An antibody Fv against a BolA-like protein

The target was a BolA-like protein from the alga Guillardia theta. The site lay along a helix with both charged and hydrophobic side chains, the loop leading into it, and a neighbouring strand.

The target sequence was: MEKKQITPGLIENKLTQALDATLVKAEDLSDGCGMKFSILIVSPRFDGMPLVERHRAVHAALEKETPDIHALTLKCLTPQQHQAATAS

The starting antibody was: VH: QVKLQQSGAEFVKAGASVKLSCKTSGYPVTVIFIHWVKQSPGQGLEWIGEIFPPSGSANYNQKFKGKATLTVDKSSSTAYMHLNSLTSEDSAVYYCTSLKTRSNSWGQGTTVTVSS VL: DIELTQSPLSLPVSLGDQASISCTSSQSLLDEFGYTELHWYLQKPGQSPKLLIYTVSKRASGVPDRFSGSGSGTDFTLKISRVEAADLGIYFCSQYLQTPLTFGGGTKLEIK

Predicted complex (target, then binder):
Amino acid sequence: MEKKQITPGLIENKLTQALDATLVKAEDLSDGCGMKFSILIVSPRFDGMPLVERHRAVHAALEKETPDIHALTLKCLTPQQHQAATAS
Amino acid sequence: QVKLQQSGAEFVKAGASVKLSCKTSGYPVTVIFIHWVKQSPGQGLEWIGEIFPPSGSANYNQKFKGKATLTVDKSSSTAYMHLNSLTSEDSAVYYCTSLKTRSNSWGQGTTVTVSS
Amino acid sequence: DIELTQSPLSLPVSLGDQASISCTSSQSLLDEFGYTELHWYLQKPGQSPKLLIYTVSKRASGVPDRFSGSGSGTDFTLKISRVEAADLGIYFCSQYLQTPLTFGGGTKLEIK
């Protein structure tokens, strides 16, 4: 019936819930068209998880959305990694 | 961390299938992936694949595509691995694990013995 | 696939000896965060594997300081300064840089 446009809020809500994230910032780089996103995800669940698996977890959490997303840029950090990045 | 309880040993004939279980105890949201690892007699460890419990999405080692199918039942906090068309080469101990650093979250293993 | 080659395959020791185990990767294990995704496991007889060392040199919770890891690039070493009976078993290195995740062939630490 309705075609839902993918929004930063949708992404932020899904990733927060699926990854128990402490911070998710999504930015629509397609001028609001929902086709390109840059996403920062901070989650304690990434601790001990290799980078390839962090990216896989994000794609798994967004599996219903990814067919409609043309470009997706991810930064997947632990809280410690995020703290180190913001402190310098 | 999370405890992983695996199902008991399986003794099956070649050509049959088995479904192994791995129940997480504790808070399920703390486990992002459940991994499965095979240990054959006299051989090392082989990664079979992983499953993401929130969506049920699985990723497989190419070597095990068509052999293994990973599923999860979120309501019971239980992951499953289905092995089809068993041969003697599938006789092994199968582990589920979180593979997280800093913690030792491995199941106790399930022995599968395939007879001809 | 990333191959991990361990040596020796069998390492007989006397209690109290120093032991040294080598793991060589077919390619660099450095990730984009500057961590090297090389880890060590100990599997004692009749038990599942247990994490011993992560990211080359960091000891997992409860691992005594007589265990130390070192290395860089593709060459890594696990050392045990004074072997105890509880240390006997099979040691595996593993890499988490990319899928499929892979393990070394194992090194059996056993009494002479």
């Amino acid at each position: 019936m309705e075609k839902k446009q993918i929004t930063p809020g949708l992404i932020e809500n899904k990733l927060t819930q699926a990854l128990d994230a402490t911070l998710v910032k999504a930015e629509d780089l397609s001028d609001g068209c929902g086709m390109k996103f840059s996403i920062l995800i901070v989650s304690p669940r990434f601790d001990g998880m290799p980078l390839v698996e962090r990216h896989r977890a994000v794609h798994a959490a967004l599996e219903k959305e990814t067919p409609d997303i043309h470009a997706l840029t991810l930064k997947c950090l632990t809280p410690q990694q995020h703290q180190a990045a913001t402190a310098s | 961390q999370v405890k992983l309880q695996q199902s008991g040993a399986e003794f099956v004939k070649a050509g049959a299938s088995v479904k192994l279980s791995c129940k997480t105890s504790g808070y399920p949201v703390t486990v992002i992936f459940i991994h499965w690892v095979k240990q054959s007699p006299g051989q090392g460890l082989e990664w079979i694949g992983e499953i993401f419990p929130p969506s049920g999405s699985a990723n497989y080692n190419q070597k095990f595509k068509g052999k293994a199918t990973l599923t999860v039942d979120k309501s019971s906090s239980t992951a499953y691995m289905h092995l089809n068309s068993l041969t003697s080469e599938d006789s092994a101990v199968y582990y589920c694990t979180s593979l997280k650093t800093r913690s030792n979250s491995w199941g106790q293993g399930t022995t599968v013995t395939v007879s001809s | 696939d990333i191959e991990l080659t361990q040596s020796p395959l069998s390492l007989p020791v006397s209690l109290g000896d120093q032991a040294s185990i080598s793991c060589t990767s077919s390619q660099s294990l450095l990730d984009e965060f500057g961590y090297t995704e090389l880890h060590w496991y100990l599997q004692k007889p009749g038990q599942s594997p247990k994490l011993l060392i992560y990211t080359v040199s960091k000891r997992a919770s409860g691992v005594p300081d007589r265990f130390s890891g070192s290395g860089s690039g593709t060459d890594f070493t696990l050392k045990i300064s004074r072997v105890e009976a509880a240390d006997l078993g099979i040691y595996f290195c593993s890499q988490y840089l990319q899928t499929p995740l892979t393990f070394g062939g194992g090194t059996k630490l056993e009494i002479k």

All structures were computed, and every effect described here rested on a prediction model's assessment of the interface rather than on measurement. Numbering runs sequentially along each chain, with no antibody scheme, and antibody residues are labelled heavy or light.

At the outset, heavy Phe33 lay across the target's Glu53, Arg56 and Ala57. Beside it, heavy His35 hydrogen-bonded to that glutamate, and heavy Glu50 formed a salt bridge with the arginine. The light chain covered target Pro50 and Leu51. A script chose the swaps, always applying them to the best design so far, which we'll call the parent sequence.

The first variant, heavy K100E/light E32F, was predicted to underperform the parent sequence. Heavy Lys100 had grazed target Asp47 and Gly48, while light Glu32 had rested on target Leu51. The variant could not be placed reliably, so its contacts were unknown. A glutamate near Asp47 may have been repelled, but neither swap was tested alone.

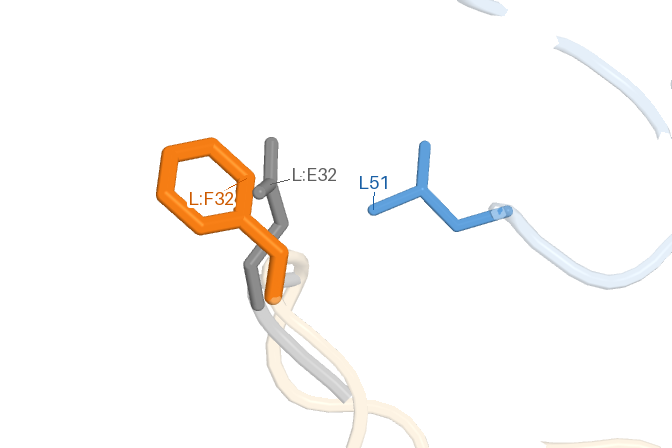
Light E32F laid onto the parent's pose near target Leu51, with the old side chain gray, the new one orange and the target blue. Each close-up shows one of several predicted models, with close polar atoms joined by dashes; the text counts only contacts that most of the models share.

With heavy I32K/S57G, predicted binding deteriorated. Heavy Ile32 had leaned against target Arg45 and Met49, and heavy Ser57 against target Ala60. No dependable pose emerged, but we can suspect that lysine brought unwelcome positive charge toward Arg45, or that glycine made its loop too flexible.

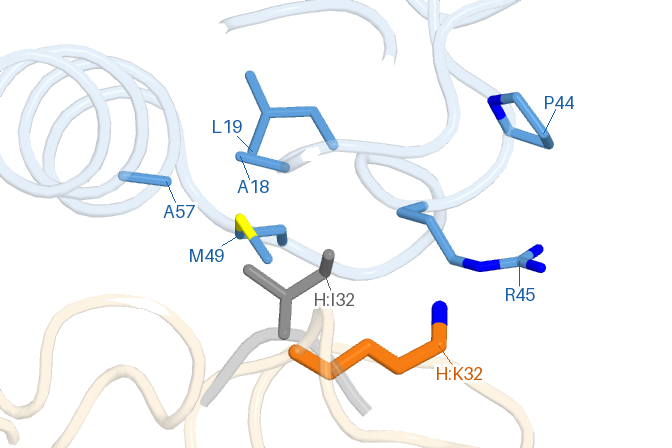
Heavy I32K laid onto the parent's pose, with target Arg45, Met49 and their neighbours.

Next the binder was altered by heavy F52Y/K100R, and its modelled grip tightened. Where lysine had hardly reached the target, heavy Arg100 hydrogen-bonded to the backbone of target Asp47 and lay against Gly48. Arginine's long reach and several donors plausibly suited this exposed loop. Heavy Tyr52 kept the phenylalanine's contacts with target Ala57 and Ala60, but not Leu19 and Ala61. Elsewhere, light Asp31 met target Leu51, while heavy Ser55 and Ser57 let go of Ala60. The credit could not be divided, and both swaps were carried forward.

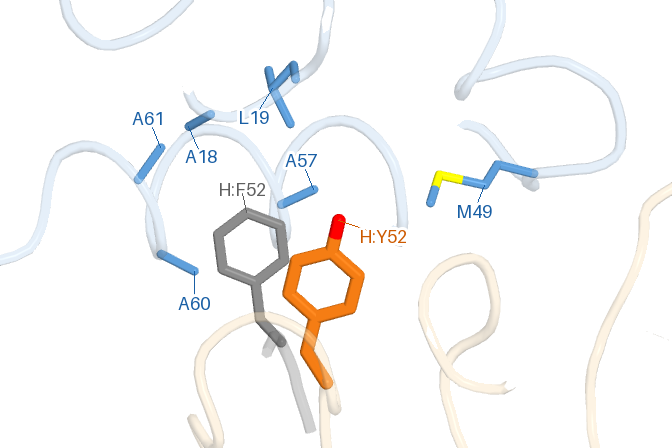
Heavy F52Y among target Leu19, Ala57, Ala60 and Ala61.

Bearing heavy F33R/R100N, the antibody was expected to bind far less strongly. Heavy Phe33 had spanned target Met49, Glu53, Arg56 and Ala57. With no trustworthy pose, we can only infer that arginine replaced that broad ring poorly, especially beside Arg56, and that asparagine was too short to reach the Asp47 backbone.

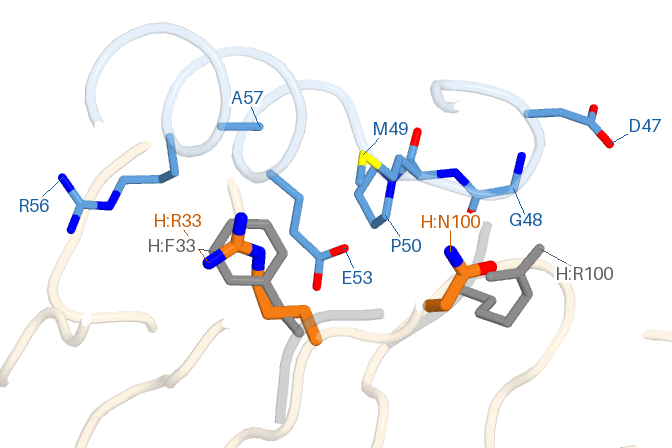
Heavy F33R/R100N laid onto the parent's pose, with target Asp47, Gly48, Met49, Glu53 and Arg56.

Heavy S55R/light Y96H fell far short of the parent sequence in the prediction. Heavy Ser55 had only brushed target Ala60, whereas light Tyr96 had covered target Pro50, Val52 and Glu53, hydrogen-bonding to the last. The new arrangement was uncertain. Perhaps the smaller, more polar histidine covered that patch badly, or the bulky arginine crowded the rim.

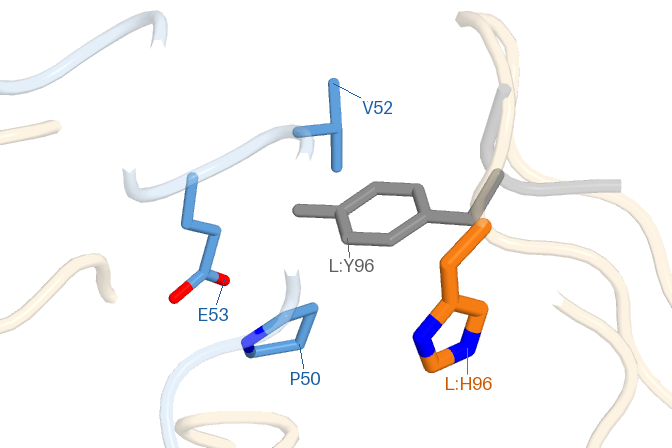
Light Y96H beside target Pro50, Val52 and Glu53.

With heavy V31M/light V56A, computed binding improved. Heavy Val31 had scarcely touched target Met49; the longer, flexible methionine settled against target Arg45. Heavy Thr30 gained a hydrogen bond from its backbone to Arg45, and heavy Thr101 one to the target's Gly48 backbone. In exchange, heavy Arg102 lost its salt bridge with target Asp47, and light Tyr96 its packing against Pro50. Light position 56 had no consistent contact before or after, making methionine the likelier, though unproven, contributor. Both swaps joined the parent sequence.

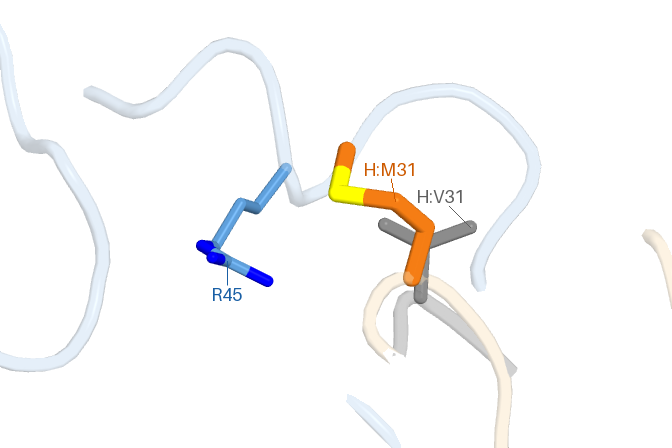
Heavy V31M beside target Arg45.

The single swap heavy R100V greatly loosened the predicted grip. Heavy Arg100 had held the target loop at Asp47 and Gly48, and without it no reliable pose was found. This variant isolated the position's importance. The likely reason was that valine, short and without a side-chain donor, could not reproduce the bond to the target's backbone.

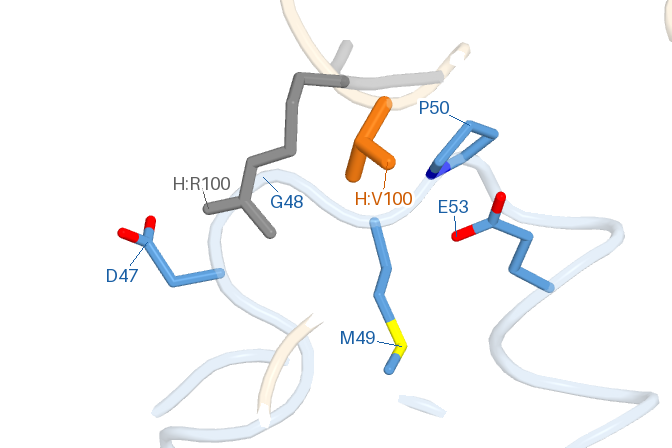
Heavy R100V laid onto the parent's pose, with target Asp47 through Pro50 and Glu53.

Carrying heavy V29P/M31V/Y52F/R100K, the antibody was predicted to bind much more weakly. Three of these swaps restored starting residues, replacing the side chains that had met target Arg45, Ala57, Asp47 and Gly48. Heavy Val29 had no lasting contact in the parent sequence, although proline might have bent its loop. With four changes and an unsettled pose, no single cause could be assigned.

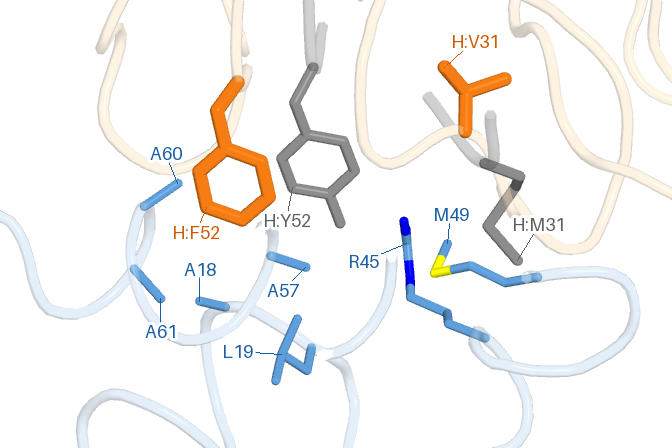
Heavy M31V/Y52F with target Arg45, Met49, Ala57 and nearby residues.

Heavy P54K outperformed the parent sequence in the model. Proline had only skimmed target Arg45, while lysine extended along both Arg45 and Ala18. Notice that this put two positive charges close together. The added packing, or a loop freed from proline's constraint, may have outweighed the repulsion. The lysine was kept.

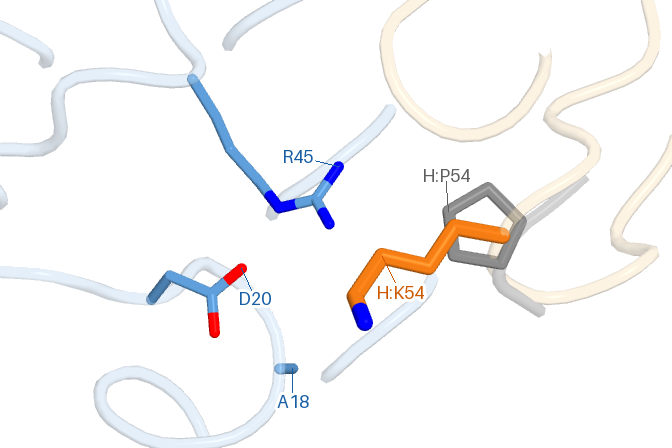
Heavy P54K near target Ala18, Asp20 and Arg45.

With heavy Y52T, predicted binding deteriorated sharply. By then heavy Tyr52 rested only on target Ala57, so it might have looked dispensable, yet the threonine variant found no convincing placement. An alanine leaves room on a helix surface for a large ring, and threonine was probably too small to fill that space.

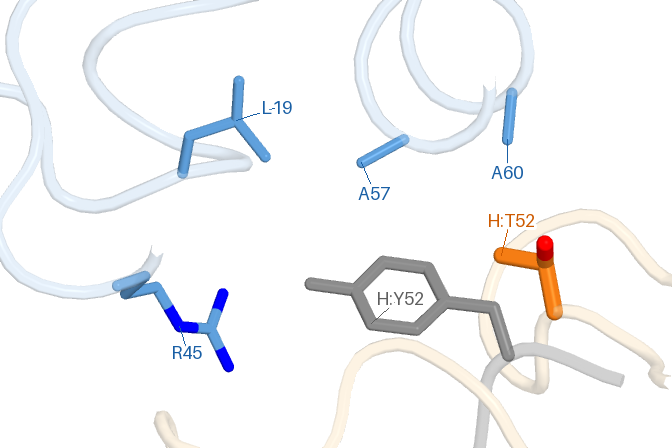
Heavy Y52T with target Leu19, Arg45, Ala57 and Ala60.

The binder was then altered by heavy F33V/light F33D, and its computed hold slackened greatly. The heavy ring had covered target Met49, Glu53, Arg56 and Ala57, and the light ring target Leu51 and Leu77. The new contacts could not be established. Valine presumably offered too little surface, and aspartate would have set a charge against leucines; either could have been costly.

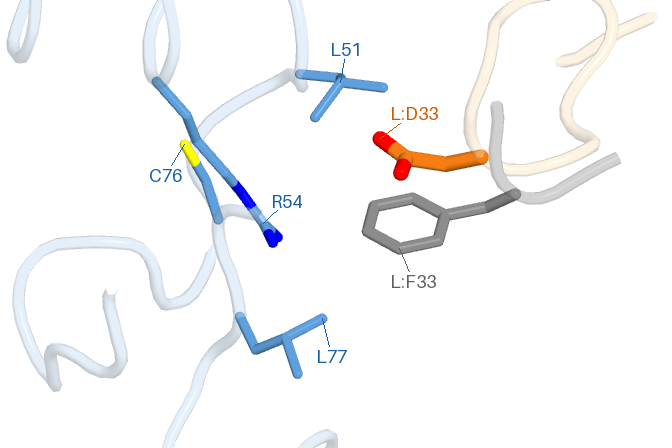
Light F33D laid onto the parent's pose, with target Leu51, Arg54, Cys76 and Leu77.

Bearing heavy Y52F/T101N, the antibody was expected to bind far less strongly. Heavy Phe52 still met target Ala57. Heavy Asn101 kept the backbone-to-backbone bond with target Gly48 but lost threonine's packing against Gly48, Met49 and Pro50. Heavy Thr30 and Lys54 also released target Arg45. Lys54 instead formed a salt bridge with target Asp20, and heavy Ser57 reached target Ala60 and Glu63. Those gains apparently could not replace a close fit around Arg45 and the loop, though either swap might have driven the shift.

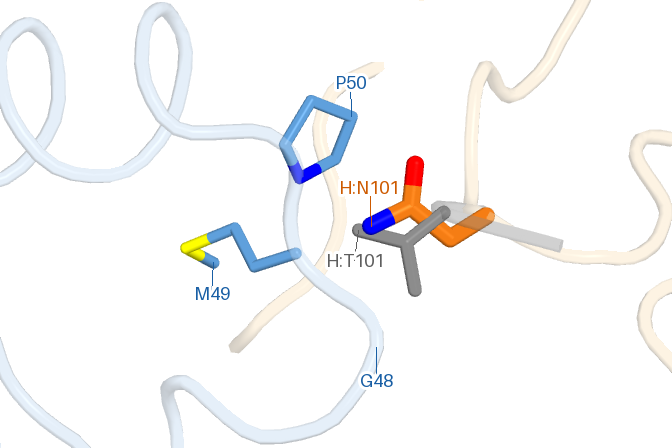
Heavy T101N beside target Gly48, Met49 and Pro50.

Heavy K54E/L99G was predicted to underperform the parent sequence by a wide margin. You might have expected glutamate to pair with target Arg45, but it made no stable contact, and the lysine's packing on Ala18 and Arg45 vanished. Nearby target Asp20 may have repelled it. Heavy Gly99 lost leucine's faint touch on target Gly48, and heavy Thr101 stopped packing there too, possibly because the loop became floppier. Light Tyr96 regained target Pro50 and Glu53, while heavy Glu50 came close to the like charge of Glu53.

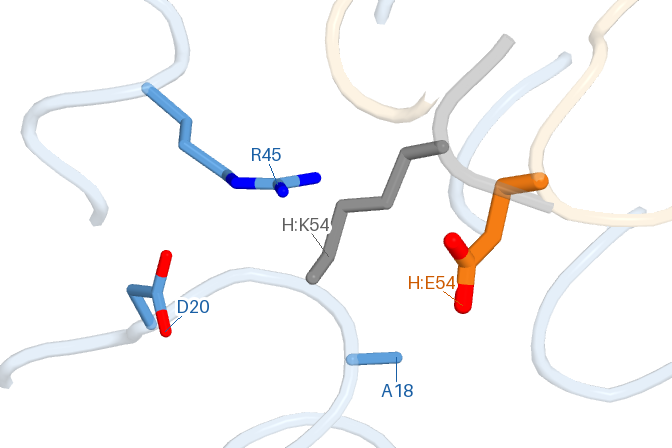
Heavy K54E near target Ala18, Asp20 and Arg45.

With heavy L99Y and light E32Y/Y96F/L97I, modelled binding improved. Light Glu32 had touched only target Leu51. Tyrosine kept that contact, added target His55 and Lys75, and hydrogen-bonded to His55 and the Cys76 backbone. A ring tipped with a hydroxyl seemed well suited to this partly greasy, partly polar patch. Light Phe96 lay against target Pro50 and Val52, where tyrosine had just grazed Val52, and light Phe33 picked up target Gln81. Heavy position 99 and light position 97 remained marginal contacts. All four swaps were carried forward.

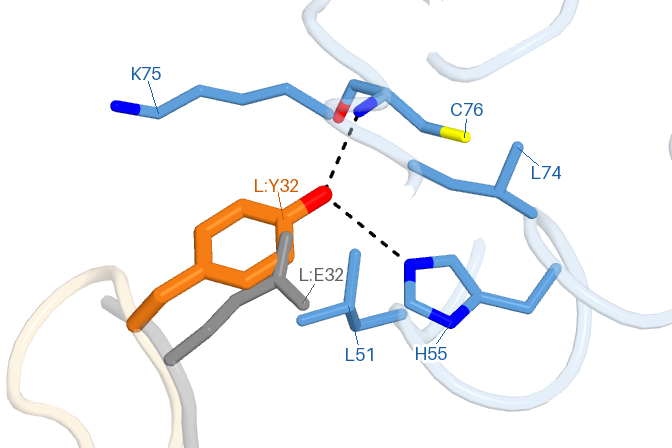
Light E32Y among target Leu51, His55, Lys75 and Cys76.

Light Y32E/F96Y reversed two of those swaps, and the predicted grip loosened. Light Glu32 fell back to target Leu51 alone. Light Tyr96 kept Pro50 and Val52 and even added a hydrogen bond to target Glu53, while heavy Tyr99 settled onto Pro50. The lost contacts thus pointed to light Tyr32 as the more valuable residue, although the two were changed together. The parent sequence stayed as it was.

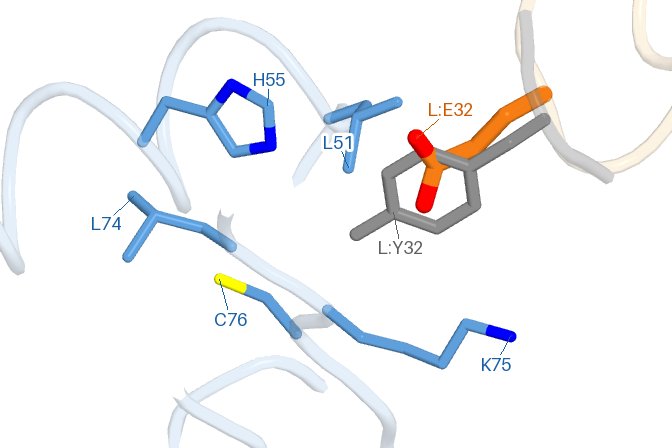
Light Y32E among target Leu51, His55, Lys75 and Cys76.

The best design overall therefore carried heavy V31M/F52Y/P54K/L99Y/K100R and light E32Y/V56A/Y96F/L97I. Its interface was confidently modelled, and its predicted binding was far better than at the start.

Its sequence was: VH: QVKLQQSGAEFVKAGASVKLSCKTSGYPVTMIFIHWVKQSPGQGLEWIGEIYPKSGSANYNQKFKGKATLTVDKSSSTAYMHLNSLTSEDSAVYYCTSYRTRSNSWGQGTTVTVSS VL: DIELTQSPLSLPVSLGDQASISCTSSQSLLDYFGYTELHWYLQKPGQSPKLLIYTASKRASGVPDRFSGSGSGTDFTLKISRVEAADLGIYFCSQFIQTPLTFGGGTKLEIK

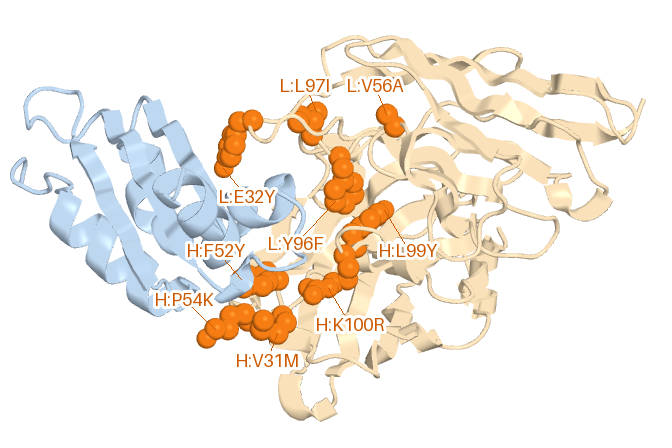
The whole final complex, with the target pale blue, the binder pale orange and side chains that differ from the start as orange spheres.

So what did this target want from a binder? Along its Asp47 to Pro50 loop, the predictions favored backbone recognition, most clearly by arginine at heavy 100, and probably by a snug threonine at heavy 101. Near target Arg45 they favored long, flexible side chains: lysine at heavy 54 and, less certainly, methionine at heavy 31. Over the helix they favored aromatic rings at heavy 33 and 52, alongside heavy His35 and Glu50, whose polar contacts were never tested by a swap. On the light chain they favored tyrosine at 32 to reach the target strand, and rings at 33 and 96 over target Pro50, Leu51, Val52 and Leu77.

The predictions argued against shrinking or charging those rings, shortening heavy Arg100, or putting acids near target Asp20 and Asp47, although much of that evidence came from combined swaps. An extra salt bridge or hydrogen bond elsewhere did not rescue variants that gave up the close packing.